# Nanobody variants against a pyridoxamine 5'-phosphate oxidase family protein

The target was a pyridoxamine 5'-phosphate oxidase family protein from *Pseudomonas*.

Target sequence: MIEITADMEVIIKQAILSSVVTFNENGTPNVSLKASLTVVSGGLYFIDIASPQTILNLRLNPAVEINVIDITQRRGYRFKGRALILLSNEDEFLVIANWVRAANGPEHPVHHVIKIEATSITPLLSPARVYGQSSSKSK

Starting nanobody, numbered sequentially along the chain: QVQLQESGGGLVQAGGSLRLSCAVSGIDVKYLAMYWYRQAPGKQRELVAIIYVFGRTEYADSAKGRFTISRDNTKNTVYLQMDNLKPEDTAVYYCNADIFKTDYWGQGTQVTVSS

Here is the predicted structure of the unmutated complex.
Amino acid sequence: MIEITADMEVIIKQAILSSVVTFNENGTPNVSLKASLTVVSGGLYFIDIASPQTILNLRLNPAVEINVIDITQRRGYRFKGRALILLSNEDEFLVIANWVRAANGPEHPVHHVIKIEATSITPLLSPARVYGQSSSKSK
Amino acid sequence: QVQLQESGGGLVQAGGSLRLSCAVSGIDVKYLAMYWYRQAPGKQRELVAIIYVFGRTEYADSAKGRFTISRDNTKNTVYLQMDNLKPEDTAVYYCNADIFKTDYWGQGTQVTVSS
């Protein structure tokens, strides 16, 4: 299991969306977009509200890939690993459900909380940054 | 809505102690990782202590052995016990939590340590 670094947390926090890739039963890809990718005590999580195909897929095959990109910095991370669908009485579920309700109101739905056990994390960089062209963001 | 409010700052002689409080509303404090930061005049804000959601704590080198972060779930409050205070601990102290993409900060409380 690979640790989530501070830089990864920064990127996750600054990104608007992440893509969550799962496998359909017939082996074709399924992609859903999630605004909820977050880190809690070094663990990586997202919330599902209305992606029944993603949840179906993960119950049959827990293999998952998540890409997150900070468009401003033109970089991000690819997380590959295994998904765990948390039970609603688990501590991490309760933390994240309470975060959702504190941020969005007490009636905001929280159907599933998914923990990602990353097995591989790869930086995603724009080609210009790879070839030695640094960002000229001087702030 | 989540709000944080610090209290307990003041003027103290070197070698003395203070306990800072961070009252939390809008969410039970047991669901938060809570951070104490400080900012001295002319310096950048620096991390002092962390208490993670499940209770593990971490401290900056300058705070280890002198400061203790703790949480009281019944009062919905996080504390920073500061012992053996030194003039270089003089700063505005802030409590902080983040939830998803939103940072929540208190207003800050001034700690002044005279020699």

Every structure here, and every gain or loss in binding, was computed rather than measured.

## CDR3 and its neighboring loops

The first variant was Leu32Val + Phe100Ile + Asp103Glu. In CDR1, Leu32 grazed the target's Trp99. In CDR3, Phe100 lay against target residues Thr38, Ile47, Trp99 and Val100, while Asp103 formed a salt bridge with the target's Lys13. The variant was predicted to bind far more weakly than the starting baseline. It had no reliable pose, though losing a broad aromatic ring may have hurt.

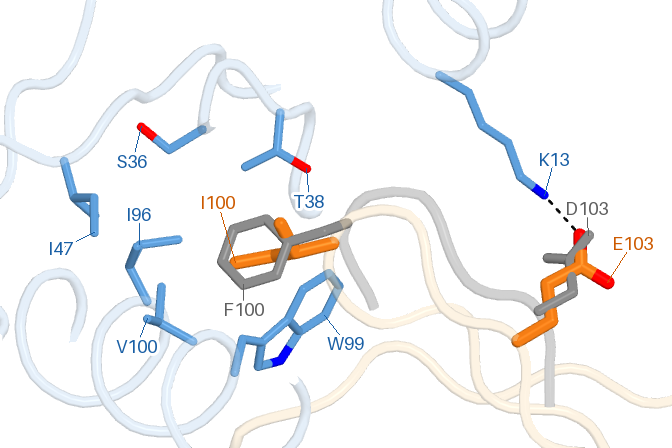
Phe100Ile and Asp103Glu near the target's Lys13, Thr38, Ile47 and Trp99, with old side chains gray, new ones orange and target residues blue. These views use one predicted model apiece and draw its polar contacts as dashes; the description keeps to bonds found in a majority of the models.

Gly26His + Ile27Arg + Tyr52Asn followed. Ile27 of CDR1 rested on the target's Asn98 and Ala102, while Gly26 brushed target Ala102 and Tyr52 of CDR2 brushed target Ser41. Predicted binding was much weaker, and the model could not place the nanobody with confidence. Arginine may have been a poor substitute for a compact nonpolar contact.

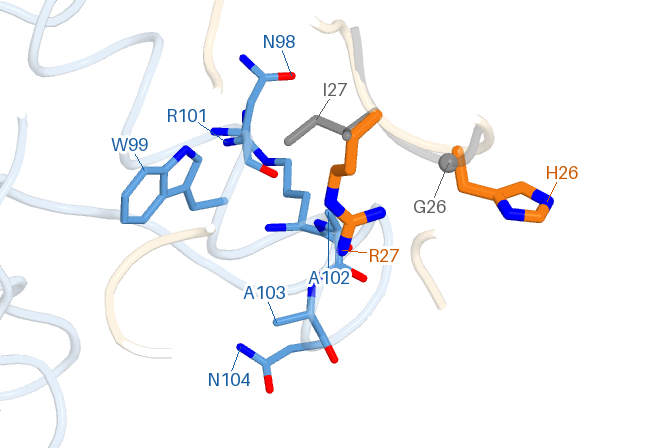
Ile27Arg and Gly26His laid onto the baseline pose, near target residues Asn98 and Ala102.

In Tyr31Phe + Asp98Pro + Phe100Leu, the Phe100 ring was replaced again. Tyr31 sat on the target helix at Leu94, Val95 and Asn98, with a backbone hydrogen bond to target Trp99, and Asp98 paired with the target's Lys13. This variant was predicted to bind more tightly and became the baseline.

Phe31 kept all of tyrosine's contacts, suggesting that the hydroxyl was dispensable. Pro98 gave up the salt bridge and only skimmed target Lys13 and Trp99, while Leu100 held just target Trp99 and Val100. These contacts did not explain the gain, although proline might have stiffened CDR3 in a useful shape.

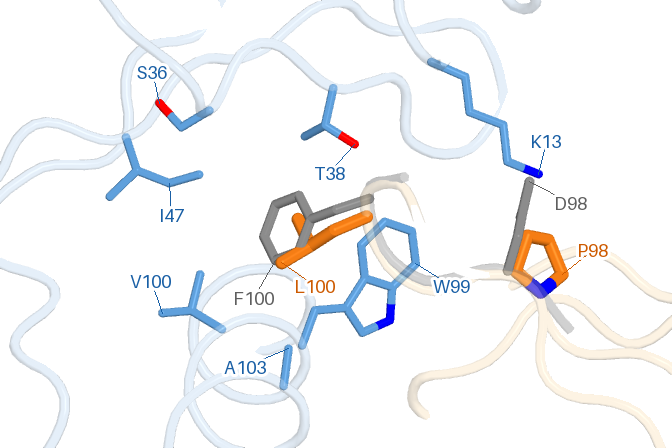
Phe100Leu and Asp98Pro beside the target's Lys13, Thr38, Ile47, Trp99 and Val100.

## Around the target's Ile12 and Lys13

Leu32Ala + Phe54Tyr + Lys101Arg altered all three loops. Leu32 lightly touched target Trp99, and Phe54 of CDR2 nestled against target Ser41, Asp91, Glu92 and Val95. Lys101 hydrogen-bonded to the target backbone at Ile12 and Ala15 and leaned on target Lys13. The prediction was for far weaker binding, with no trustworthy pose. Arginine preserved the charge, but its wider tip may not have fitted those backbone groups.

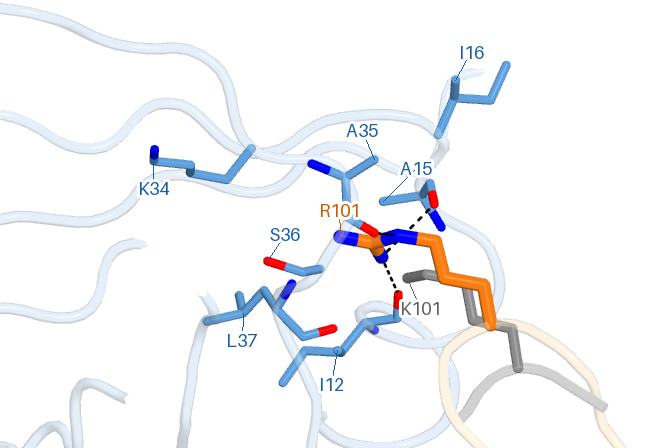
Lys101Arg near target residues Ile12, Ala15 and Ala35.

Gly26Asn + Lys101Tyr + Asp103His replaced the glycine beside target Ala102, the backbone-binding lysine and the aspartate paired with target Lys13. This combination was also predicted to bind much more weakly. No convincing complex emerged, plausibly because two polar attachments were disturbed at once.

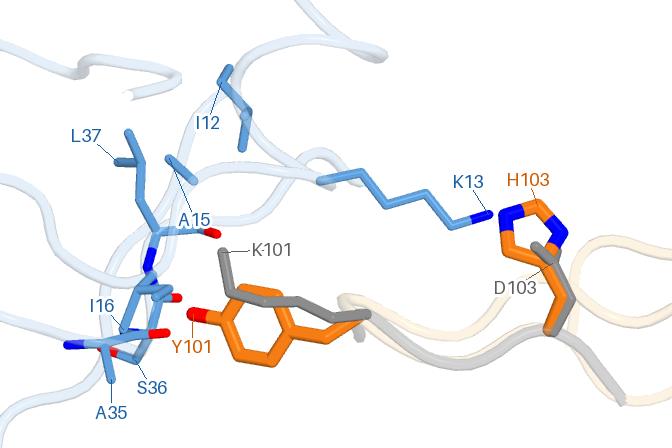
Lys101Tyr and Asp103His overlaid on the baseline pose, near the target's Ile12, Lys13 and Ala15.

## The Trp99 patch and the CDR2 edge

Leu100Asn changed only the leucine resting on the target's Trp99 and Val100. Predicted binding became far weaker, and the pose was uncertain. Asparagine is close to leucine in size, so polarity was the likely problem: an amide gives up favorable contact with water when pressed against a greasy surface.

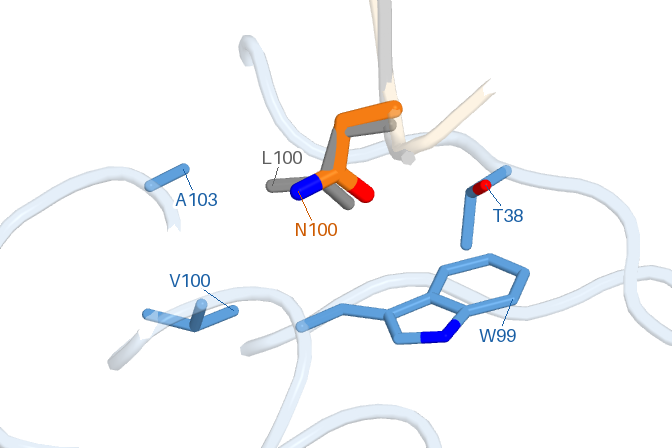
Leu100Asn placed on the baseline pose, beside target residues Trp99 and Val100.

Next came Tyr52Asn + Val53Thr + Pro98Thr. Tyr52 was at the fringe of target Ser41, Val53 contacted target Val95, and Pro98 just reached target Lys13 and Trp99. The variant was predicted to bind far more weakly.

Yet it gained contacts. Asn52 settled against target Ser41, and Thr53 hydrogen-bonded to that serine, including through the backbone, while still touching target Val95. Lys101 added a bond to the target backbone at Ala35, and Thr98 remained peripheral. However, Ile27 lost target Asn98 and Phe54 lost target Val95. The new hydrogen bonds may not have made up for looser packing along the helix.

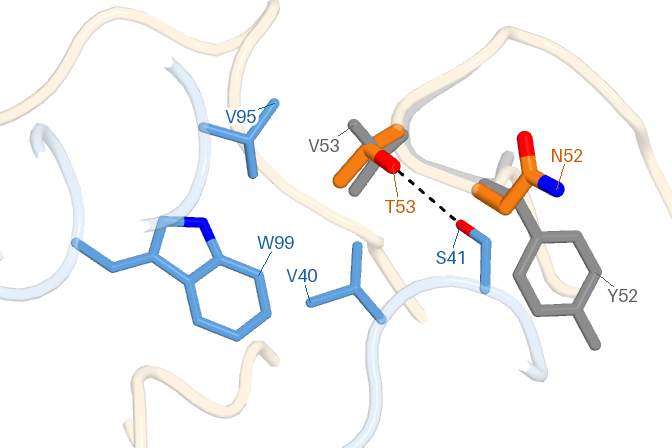
Val53Thr and Tyr52Asn near the target's Val40, Ser41 and Val95.

Phe31Leu + Phe54Tyr + Asp103Ser changed both rings that met target Val95, plus the salt bridge to target Lys13. Much weaker binding was predicted, without a dependable pose. Leucine offered less surface than a ring and serine lacked a charge, so either could have contributed.

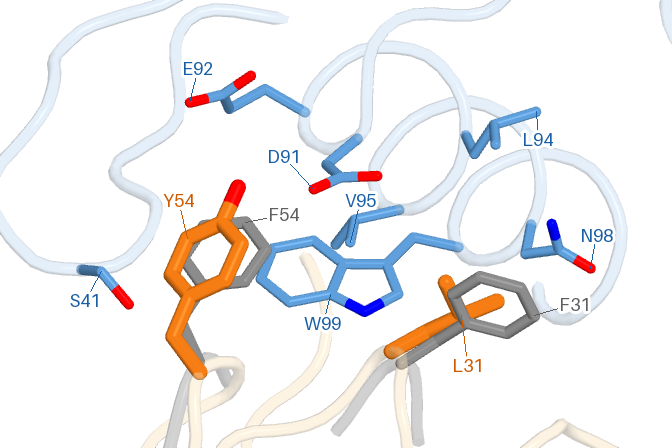
Phe54Tyr and Phe31Leu superimposed on the baseline pose, near target residues Asp91, Glu92, Leu94 and Val95.

Leu100Phe returned the original residue to a position where leucine touched only the target's Trp99 and Val100. It was predicted to bind more tightly and was carried forward as the baseline. The ring again reached Thr38 and Ile47 on the target's strands, probably filling the patch better, although Ile27 lost a contact with target Trp99. The earlier gain therefore likely came from Tyr31Phe, Asp98Pro or both.

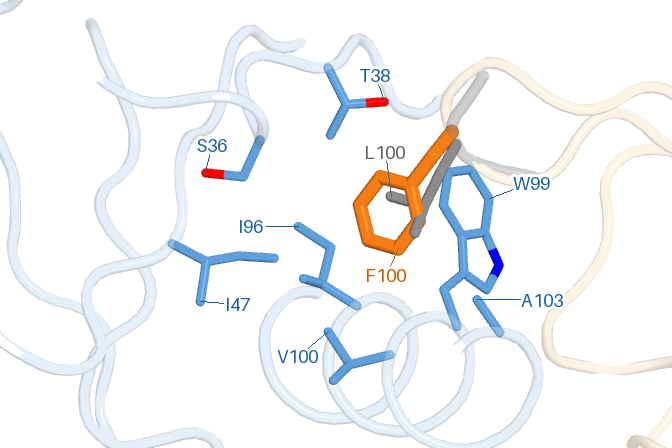
Leu100Phe among the target's Thr38, Ile47, Trp99 and Val100.

## The target helix and its flanks

Gly26Tyr + Phe31Arg + Leu32Val concentrated on CDR1. Phe31 covered target Leu94, Val95 and Asn98, while Gly26 and Leu32 made glancing contact with target Ala102 and Trp99, respectively. The variant was expected to bind far more weakly and could not be positioned reliably. A charged side chain probably suited this largely nonpolar stretch poorly.

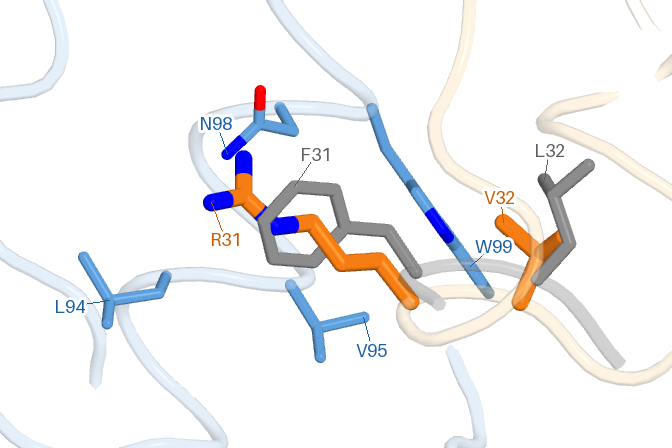
Phe31Arg and Leu32Val laid onto the baseline pose, by target residues Leu94, Val95, Asn98 and Trp99.

Gly26Ala + Phe54Tyr + Phe100Ile involved the glycine near target Ala102, the ring by target Asp91 and Glu92, and the ring spanning target Thr38 to Val100. Predicted binding weakened sharply, leaving the pose in doubt. Every variant with Tyr54 or Ile100 fared badly, but neither replacement was tested alone.

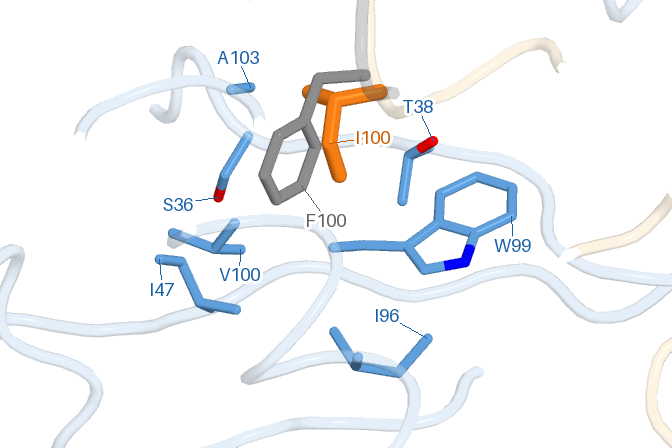
Phe100Ile near the target's Thr38, Ile47, Trp99 and Val100.

Phe31Leu + Lys101Leu + Asp103Glu replaced the ring on the target helix, the lysine then bonded to the backbone of target Ile12, and the partner of target Lys13. It was predicted to bind much more weakly, with no credible arrangement. Leucine's side chain cannot donate lysine's hydrogen bond, which may have been part of the cost.

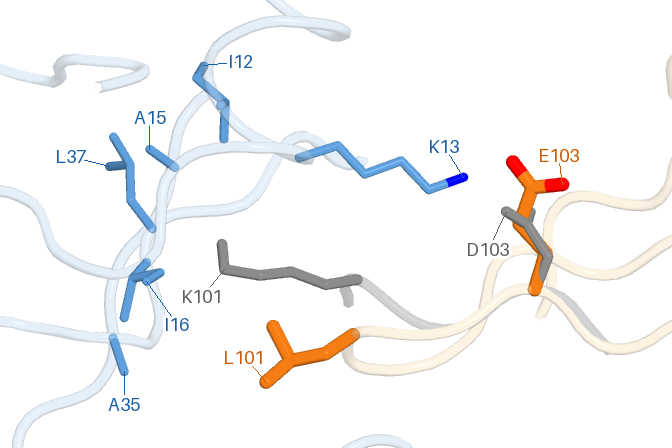
Lys101Leu and Asp103Glu overlaid on the baseline pose, near target residues Ile12, Lys13 and Ala15.

## The rim and the aromatic contacts

In Asp28Glu + Met34Ile + Tyr52Glu, neither CDR1 residue had a persistent target contact, and Tyr52 only brushed target Ser41. Tighter binding was predicted, making this the baseline. Glu28 and Ile34 still made no lasting contact, Glu52 stayed marginal, and Ile27 lost target Ala102. The contacts offered no explanation, though loop shape or overall charge might have mattered.

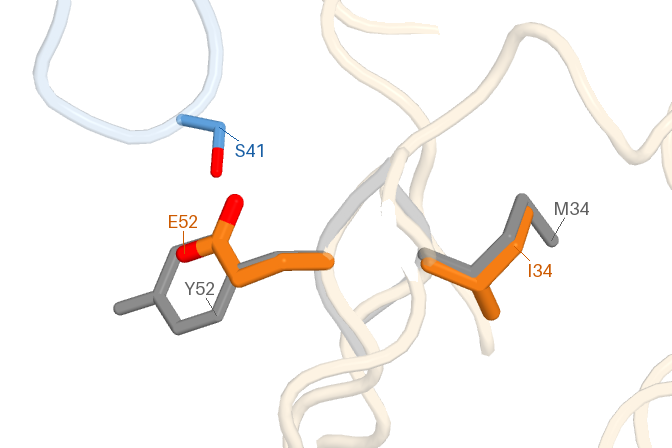
Tyr52Glu and Met34Ile, shown with the target's Ser41.

Phe31Met + Phe100Val + Asp103Ser replaced the rings on the target's Leu94 and Ile47 patches and the aspartate at target Lys13. The variant was predicted to bind far more weakly, and its placement was unresolved. Valine was probably too short to reach as far as phenylalanine, and serine could not form the salt bridge.

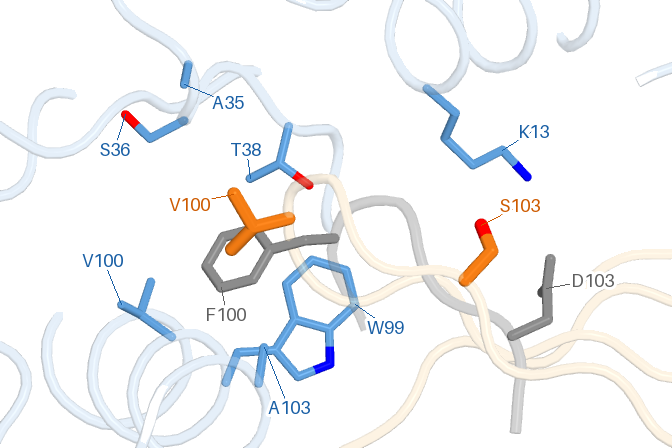
Phe100Val and Asp103Ser near target residues Lys13, Thr38, Trp99 and Val100.

Phe31Trp + Phe54Ile + Phe100Trp exchanged the two phenylalanines touching target Val95 and the one touching target Ile47. Predicted binding was again much weaker, with no settled pose. The tryptophans may have been too bulky, or isoleucine may have left a gap.

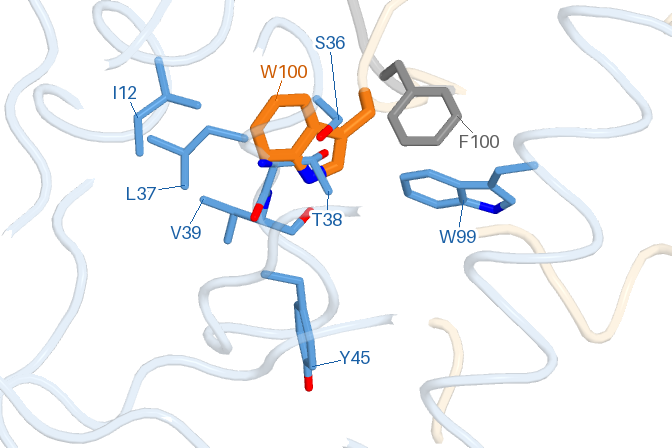
Phe100Trp placed on the baseline pose, near the target's Leu37, Thr38 and Trp99.

## What the target wants from a binder

The best design carried Asp28Glu + Tyr31Phe + Met34Ile + Tyr52Glu + Asp98Pro. It had a confidently modelled interface and was predicted to bind far more tightly than the starting nanobody.

Final sequence: QVQLQESGGGLVQAGGSLRLSCAVSGIEVKFLAIYWYRQAPGKQRELVAIIEVFGRTEYADSAKGRFTISRDNTKNTVYLQMDNLKPEDTAVYYCNAPIFKTDYWGQGTQVTVSS

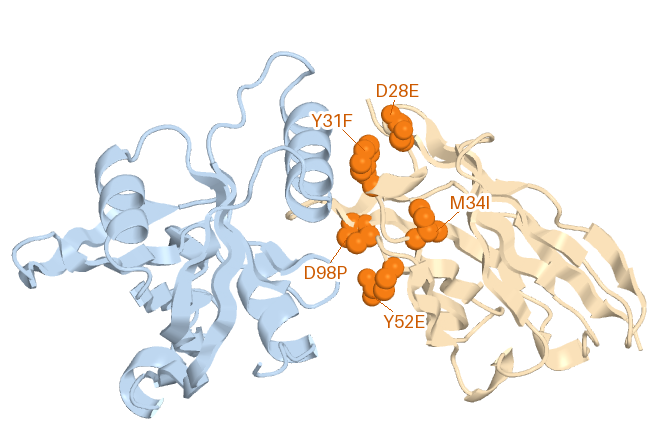
The final complex, with the target pale blue, the binder pale orange and side chains that differ from the start as orange spheres.

The predictions favor three phenylalanines in the binder: Phe31 on target Leu94, Val95 and Asn98; Phe54 by target Ser41, Asp91, Glu92 and Val95; and Phe100 on target Thr38, Ile47, Trp99 and Val100. Position 100 has the clearest evidence, with phenylalanine ahead of leucine and leucine far ahead of asparagine.

Around these rings, the favored design has nonpolar Ile27 on target Asn98, Val53 on target Val40 and Val95, and Ile99 on target Trp99. It keeps Lys101 bonded to the target backbone at Ile12 and Ala15, and Asp103 paired with target Lys13. A second salt bridge from binder position 98 appears unnecessary.

The predictions argue against a polar residue at binder position 100. More tentatively, since those replacements came in groups, they discourage resizing the rings, replacing Gly26, Leu32, Lys101 or Asp103, and trading helix packing for extra hydrogen bonds.